# Reshaping a minibinder against a Streptomyces glyoxalase

Let's begin with the surface that the binder covered. On our target, the glyoxalase from Streptomyces griseochromogenes, it stretched from a strand, across a proline-containing loop, to a helix near the end of the chain. A minibinder of 94 residues met it with its second and third helices.

Here was the target: MAILKTYARLWSEDLDKALPPLVELVGADPHLRFEFEDVEVGAIGDFLVIAGTADAAARLPRGTTTVIVSDLDQVQTVLTSHGAEVTFGPAQGPTGSYLFARHADGSEVEYVQWKPELEAQIIM

And here was the starting binder: SVFPEKFLEKYKKFLELYEEIKELGKDPKGNAKRIKKVKLAMIELFIWLEYYMESHLAGNPEAAERKEEIERTLREGLETVREVIEKLRELERQ

Predicted structure:
């Protein structure tokens, strides 16, 4: 079991407008881009930009952090053994399996296990 | 057909980029900017195509053989991208 990458989640109405400032600040191009439901998602450095209309945003769970893990089932077991509650999922999305958990202290975090092909491309 | 036109258009684009990445890989340093753009695009198409097959074609016996063929091709394409990227990184370290 490993924590592979941690993203700060950002919200935007337009991914193509949100990414250029981050490209300049991070000094790198995005490494992942995909659509899910009514939003587009772009990953750059340690940022995960979620873009869509305000209506689309209202339908998504609100967390500030997305954590990429090697074994979601094991992570869920550890979290619940320490008093966390799974508030959504586990579910399948375009990049792999995911869930949202509220930690015992009230922190809400998305945990994602990427498909092997994506992990291989992105985790170096 | 069990594969709608939007799926086939995206798969065709993936195959075109796959052929392009092989050609770009012959001169990784000279083609570095385009290689990185092609990689991102192929990853985006992979995500959409795999998710479509998981969501709409799982358990469909009429699609099973073609689905497996497509999935294999997608994995081979991404492996080729990874190899080209590794060559580029090695050359950039020199």
């Amino acid at each position: 079991m490993a924590i592979l990458k941690t993203y700060a989640r950002l919200w935007s109405e337009d991914l193509d407008k949100a990414l250029p400032p981050l490209v300049e600040l991070v000094g790198a191009d995005p490494h992942l881009r995909f659509e899910f439901e009514d939003v587009e998602v772009g990953a750059i450095g340690d940022f995960l930009v979620i873009a869509g209309t305000a209506d689309a945003a209202a339908r998504l769970p609100r967390g500030t952090t997305t954590v990429i893990v090697s074994d979601l089932d094991q992570v869920q077991t550890v979290l619940t053994s320490h008093g966390a509650e799974v508030t959504f999922g586990p579910a399948q999305g375009p990049t792999g399996s995911y869930l949202f958990a509220r930690h015992a202290d009230g922190s809400e975090v998305e945990y994602v296990q990427w498909k092997p092909e994506l992990e291989a491309q992105i985790i170096m | 057909s069990v594969f709608p036109e939007k799926f086939l258009e995206k798969y065709k684009k993936f195959l075109e980029l796959y052929e392009e990445i092989k050609e770009l890989g012959k001169d990784p340093k000279g083609n570095a900017k385009r290689i990185k753009k092609v990689k991102l695009a192929m990853i985006e198409l992979f995500i959409w195509l795999e998710y479509y097959m998981e969501s709409h074609l799982a358990g469909n016996p009429e699609a099973a053989e073609r689905k497996e063929e497509i999935e294999r091709t997608l994995r081979e394409g991404l492996e080729t991208v990874r190899e080209v990227i590794e060559k580029l990184r090695e050359l950039e370290r020199q």

Every structure and outcome I describe came from computation, and none was checked at the bench. A script chose the mutations and made each set on the running best, beginning with the starting binder.

## Design 1: I47Y and Y51A

In the binder's second helix, I47 rested against target F34, P94, T95 and L118, while Y51 lay over target G93 and P94. Following I47Y and Y51A, the target was predicted to be bound far worse than by the starting binder.

The binder could no longer be placed reliably, so I had no new contacts to examine. Tyrosine may have crowded position 47, or alanine may have left the target's loop uncovered.

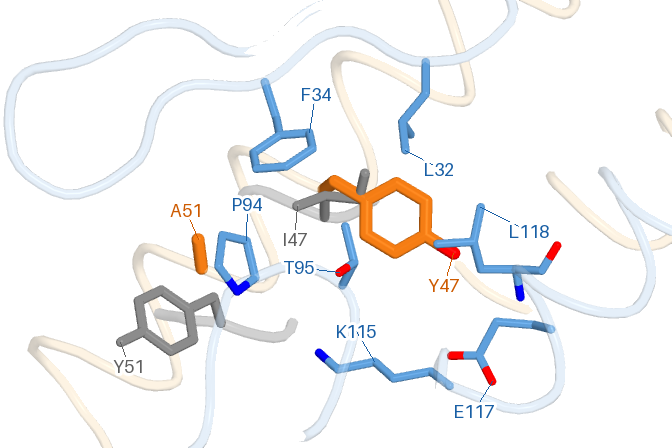
Binder mutations I47Y and Y51A, with old side chains in gray, new ones in orange, and target residues including F34, P94 and L118 in blue. Only one of the repeated predictions is pictured each time, with dashes for its possible hydrogen bonds; the description keeps to bonds found in a majority of the models.

## Design 2: V2P, F46W and E86L

Binder F46 leaned on target E117 and L118, whereas V2, in a loop, and E86, in the third helix, had no lasting partner. Grafting V2P, F46W and E86L onto the running best improved its modelled grip.

W46 kept the old contacts and reached target K115, and L86 settled against target M124. P2 stayed out of the interface. Binder R82 and I85 also met M124, and R82 hydrogen-bonded to the backbone of target A120, although binder R75 left target E117. The broader ring and the nonpolar surroundings for methionine could each have helped. All three mutations were carried forward.

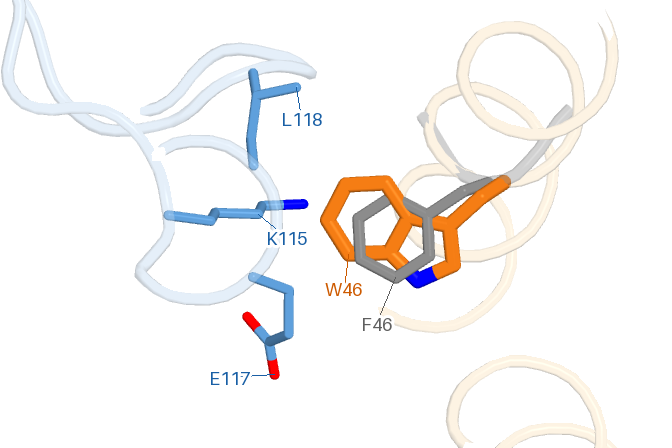
Binder mutation F46W beside target K115, E117 and L118.

## Design 3: E44K and I47V

Binder E44 lay along target R33, and I47 now touched target F34, P94 and L118. Binding was computed for E44K and I47V, which together hurt it.

K44 formed a salt bridge with the target's E40 but brought a positive charge close to R33. The shorter V47 lost target L118, as did binder W46. Repulsion, looser packing or both could have been responsible.

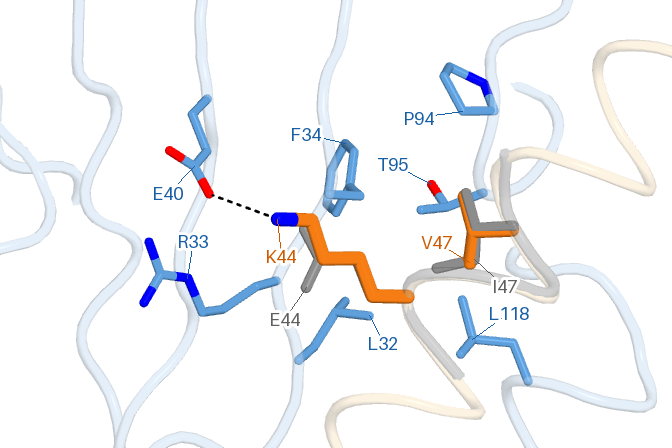
Binder mutations I47V and E44K with target R33, F34, E40, P94 and L118.

## Design 4: K39H and R75L

Binder K39, in the second helix, hydrogen-bonded to the backbone of target Q121, while R75, in the third, no longer had a regular partner. With K39H and R75L, the target was expected to be bound better than by the running best.

H39 hydrogen-bonded to Q121, L75 rested against target E117, and binder L78 and R82 closed in on Q121. I suspect a snugger fit along the target's helix, though I could not credit either mutation alone. Both joined the running best.

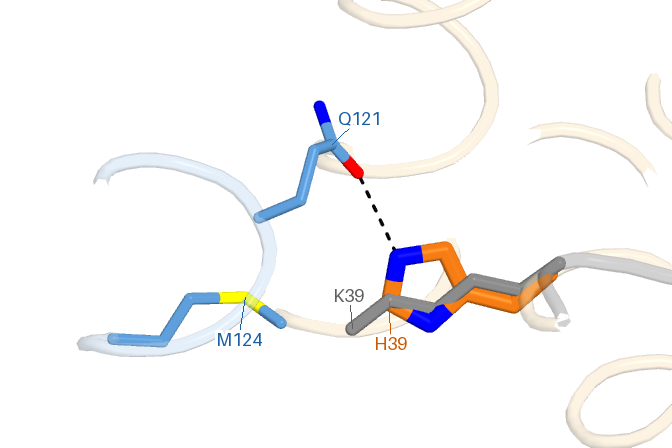
Binder mutation K39H near target Q121 and M124.

## Design 5: W48Y, E50S and R89K

Binder W48 only grazed target E35, E50 brushed target K115, and R89 lay against target M124. Adding W48Y, E50S and R89K left the predicted grip about the same.

Y48 had no consistent contact, while S50 and K89 just reached K115 and M124, respectively. These positions probably contributed little. The running best stayed as it was.

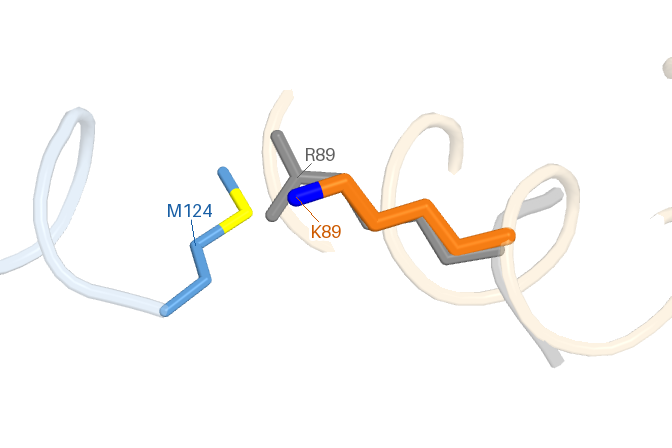
Binder mutation R89K next to target M124.

## Design 6: H39Q, L78N and R89M

Binder H39 hydrogen-bonded to target Q121, L78 held the same residue through packing and a backbone hydrogen bond, and R89 touched target M124. Binding was modelled for H39Q, L78N and R89M, and the combination weakened it.

Notice that the hydrogen bonds survived, and M89 still met M124. What disappeared was the packing of binder positions 78 and 82 against Q121, which suggested that enclosing this glutamine mattered beyond hydrogen bonding to it.

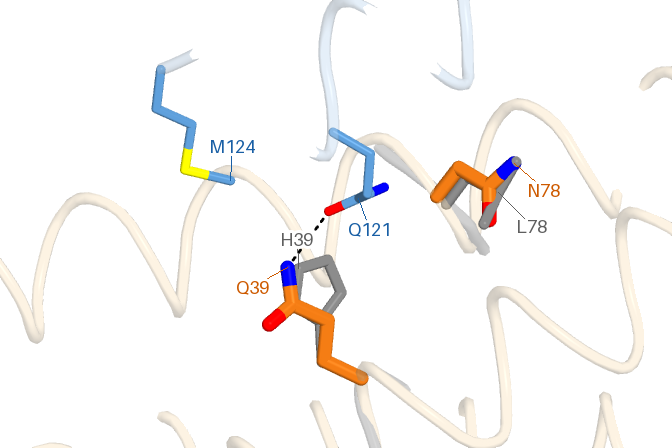
Binder mutations H39Q and L78N with target Q121 and M124.

## Design 7: I47K and R82I

Binder I47 sat among target F34, P94 and L118. R82 bonded to the backbone of target A120 and lay across Q121 and M124. After I47K and R82I, the target was predicted to be held far more weakly than by the running best.

No dependable arrangement of the complex emerged. Burying a charge among nonpolar side chains is costly, so lysine was my main suspect, although isoleucine also lacked arginine's hydrogen-bonding group.

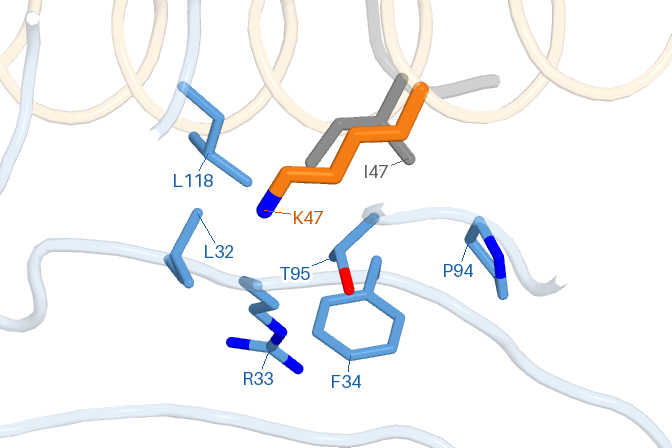
Binder mutation I47K among target F34, P94, T95 and L118.

## Design 8: L40Q, E44Y and R82K

Binder L40 covered target P30, H31 and L32, E44 met target R33, and R82 spanned target A120, Q121 and M124. Grafting on L40Q, E44Y and R82K left the computed grip essentially unchanged.

Q40 touched H31 and hydrogen-bonded to the backbone of H31 and L32. Y44 stretched along target R33, F34 and E35, bonding to E35. K82 kept A120 and M124 but lost Q121. New polar contacts may simply have offset lost packing, and the mutations were not kept.

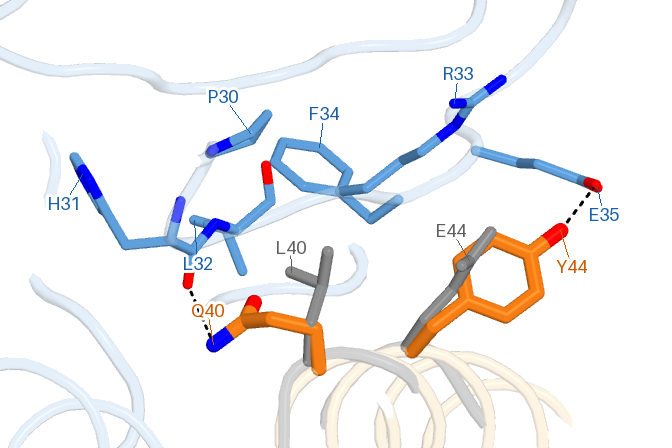
Binder mutations L40Q and E44Y along target residues P30 through E35.

## Design 9: E44D, Y51W and L78R

Binder E44 touched target R33, Y51 covered target G93 and P94, and L78 nestled against target Q121. When binding was calculated for E44D, Y51W and L78R, it had suffered badly.

D44 only skimmed target R33 and F34, while W51 added target Q92. R78 kept its backbone hydrogen bond but leaned on target E117 instead of Q121. Binder W46 shifted from target K115 and E117 to Q121, which binder I43 lost. That rearrangement may have outweighed anything the larger ring offered.

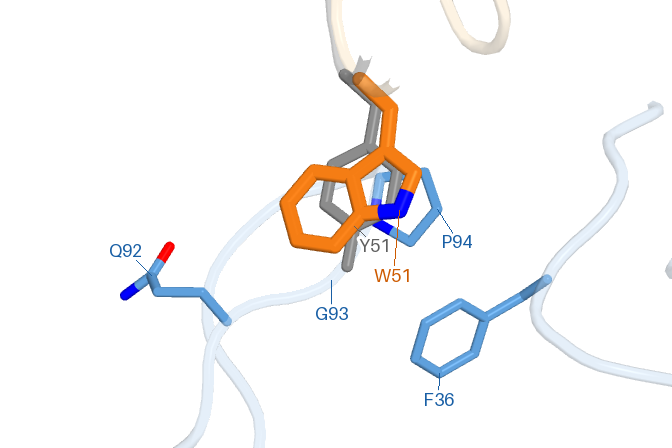
Binder mutation Y51W with target F36, Q92, G93 and P94.

## Design 10: L40W and L78K

These binder leucines faced different parts of the target: L40 lay on P30, H31 and L32, and L78 on Q121. Following L40W and L78K, predicted binding fell far below that of the running best.

W40 lost L32, and binder Y51 picked up target F36. K78 behaved as arginine had, turning to target E117, with the same shifts at binder W46 and I43. The repetition pointed to a long, positive side chain at 78 as disruptive, though bulk at 40 may have contributed.

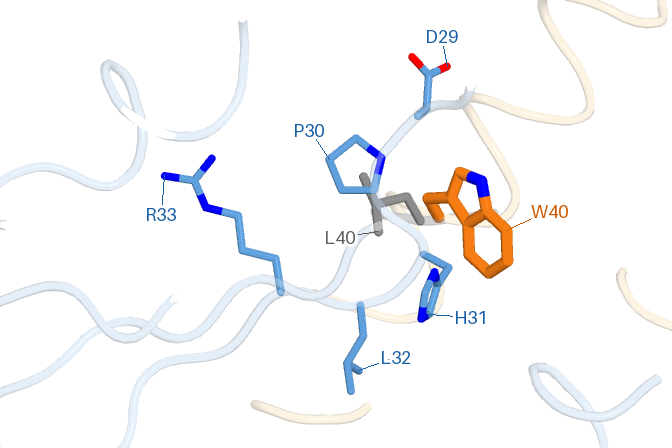
Binder mutation L40W beside target P30, H31 and L32.

## Design 11: W46M and E54I

Binder W46 spread over target K115, E117 and L118, and E54 formed a salt bridge with K115. Introducing W46M and E54I loosened the modelled grip.

M46 lost K115, I54 made only glancing contact with target Q92 and K115, and binder R89 left target M124. Binder E50 took over the salt bridge, but sat close to the negative E117. That substitute apparently could not make up for losing both the ring and the original charge pair.

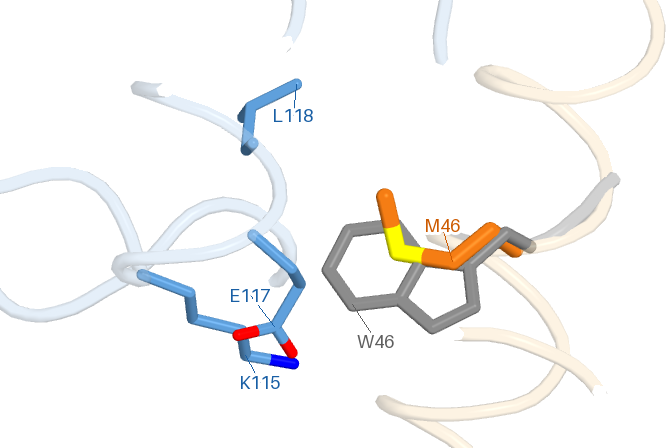
Binder mutation W46M with target K115, E117 and L118.

## Design 12: I43A, E54L and E79D

Binder I43 pressed against target Q121, E79 lightly brushed it, and E54 paired with target K115. Binding was predicted for I43A, E54L and E79D, which hurt it severely.

A43 fell out of contact, L54 traded the salt bridge for a contact with target Q92, and D79 remained marginal. A gap at 43 and the missing charge pair were both plausible causes.

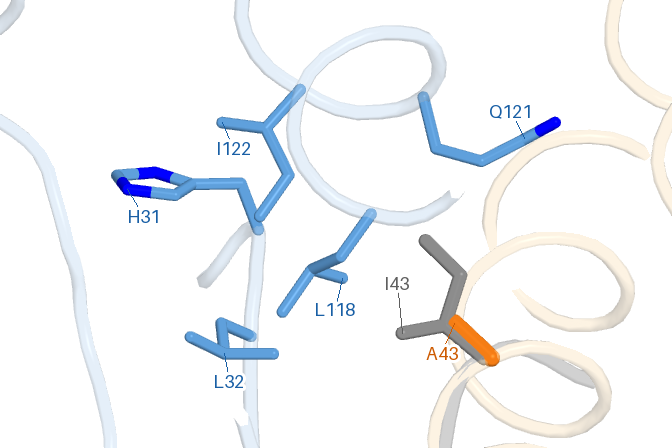
Binder mutation I43A near target L32, L118, Q121 and I122.

## Design 13: E44D and W46Q

Binder E44 rested on target R33, and W46 on target K115, E117 and L118. With E44D and W46Q, the target was expected to be bound far worse than by the running best.

D44 moved to target F34, and Q46 offered a hydrogen bond to E117 in place of the ring's broad cover. Binder Y51 reached target F36 and L78 reached E117, but binder E50 also approached that like charge. Losing the aromatic surface probably mattered, although the aspartate could have shared the blame.

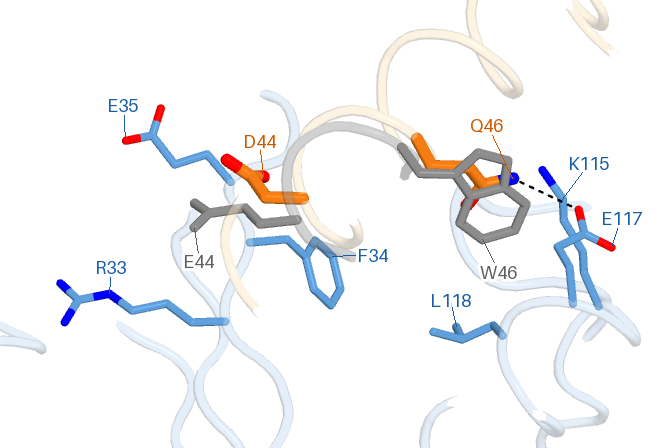
Binder mutations E44D and W46Q with target R33, F34, K115, E117 and L118.

## Design 14: H39V, E44N and I47V

Binder H39 bonded to target Q121, E44 lay on target R33, and I47 bridged target F34, P94 and L118. Grafting H39V, E44N and I47V onto the running best greatly loosened its predicted grip.

N44 stayed on R33 and added a hydrogen bond to its backbone. However, V39 lost Q121, and binder L78 and R82 stopped packing against it. As in design 3, V47 and W46 both lost L118. The hold on the target's helix seemed to have frayed.

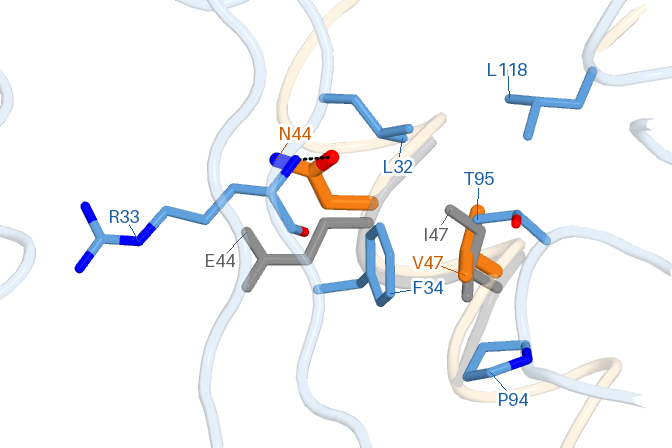
Binder mutations I47V and E44N with target R33, F34, P94 and L118.

## Design 15: I43L and I85M

Binder I43 touched target Q121, and I85 touched target M124. Binding was computed for I43L and I85M, which neither clearly helped nor hurt.

Each replacement kept its partner, so these sites appeared to accept similar nonpolar shapes. The running best was retained.

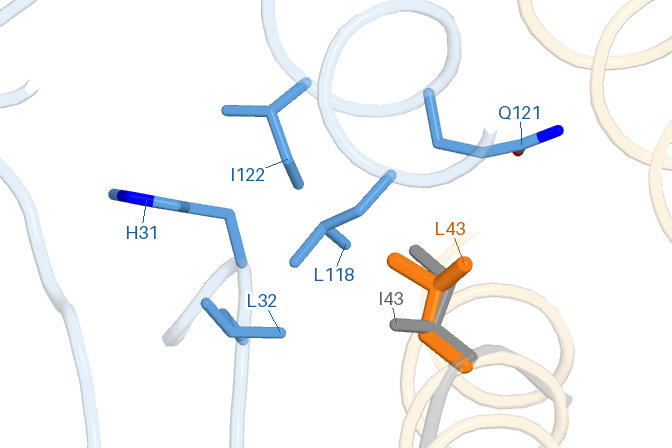
Binder mutation I43L near target L118, Q121 and I122.

## Design 16: I43N and R82L

Binder I43 and R82 both met target Q121, and R82 also engaged target M124 and the backbone of A120. Following I43N and R82L, the target was predicted to be bound about as well as by the running best.

N43 still lay against Q121, hinting that reach mattered more there than greasiness. L82 kept the packing without the hydrogen bond. Binder I47 gained target T95 and R89 bonded to the backbone of M124, while W46 lost target L118. Gains and losses may have balanced, and neither mutation was adopted.

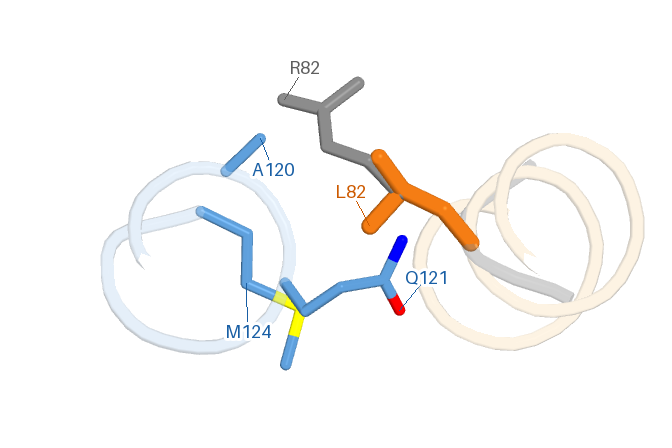
Binder mutation R82L with target A120, Q121 and M124.

## Design 17: L40E, E44N and I47Q

Binder L40 covered target P30 through L32, E44 met target R33, and I47 fitted among target F34, P94 and L118. Putting L40E, E44N and I47Q into the running best sharply weakened its modelled grip.

The binder's new E40 kept only P30 and sat near the negative target D29. N44 again bonded to the backbone of R33, and Q47 lost L118. Charge repulsion and a polar group in a nonpolar site were the likely costs.

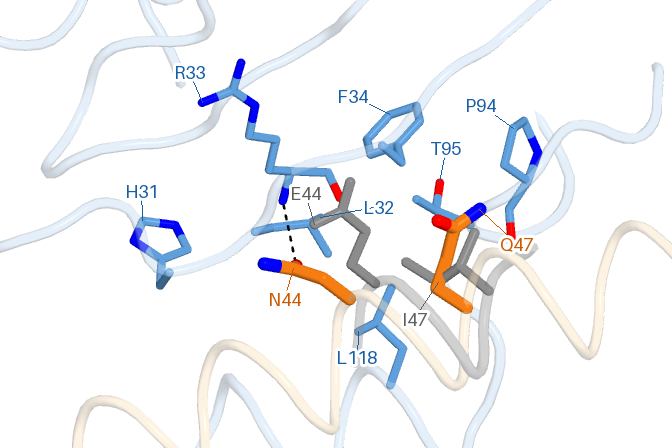
Binder mutations I47Q and E44N with target R33, F34, P94 and L118.

## What the predictions favored

The overall best was design 4, carrying V2P, K39H, F46W, R75L and E86L. It was predicted to bind far better than the start, and its interface was modelled with confidence.

Here was its sequence: SPFPEKFLEKYKKFLELYEEIKELGKDPKGNAKRIKKVHLAMIELWIWLEYYMESHLAGNPEAAERKEEIERTLLEGLETVREVILKLRELERQ

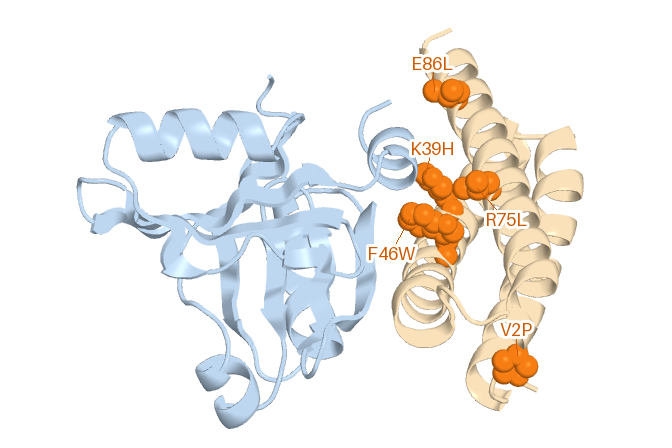
The whole final complex, with the target in pale blue, the binder in pale orange, and side chains that differ from the start as orange spheres.

So what did this target want? The mutations came in groups, so my answer for each position is an inference. On the binder's second helix, the predictions favored isoleucine at 47, between target F34, P94 and L118, and a broad aromatic ring at 46, over target K115, E117 and L118. Around them, binder Y51 covered the target's loop, E54 paired with target K115, and leucine, or perhaps glutamine, at 40 met the strand.

They also favored surrounding target Q121 with histidine at binder position 39, a medium-sized side chain at 43 and leucine at 78. Binder L75 lay on target E117, while positions 82, 85 and 86 gave target M124 hydrocarbon surface to rest against, with some latitude at 82 and 85.

The things to avoid, by these predictions, were a smaller, bulkier or polar residue at binder position 47, a polar or positive one at 78, and tryptophan or glutamate at 40. Designs also fared worse whenever they lost the ring at 46, lost the acid at 54 or cut 43 back to alanine. Extra hydrogen bonds along the target's strand never rescued a design that had given up the contact between binder position 47 and target L118.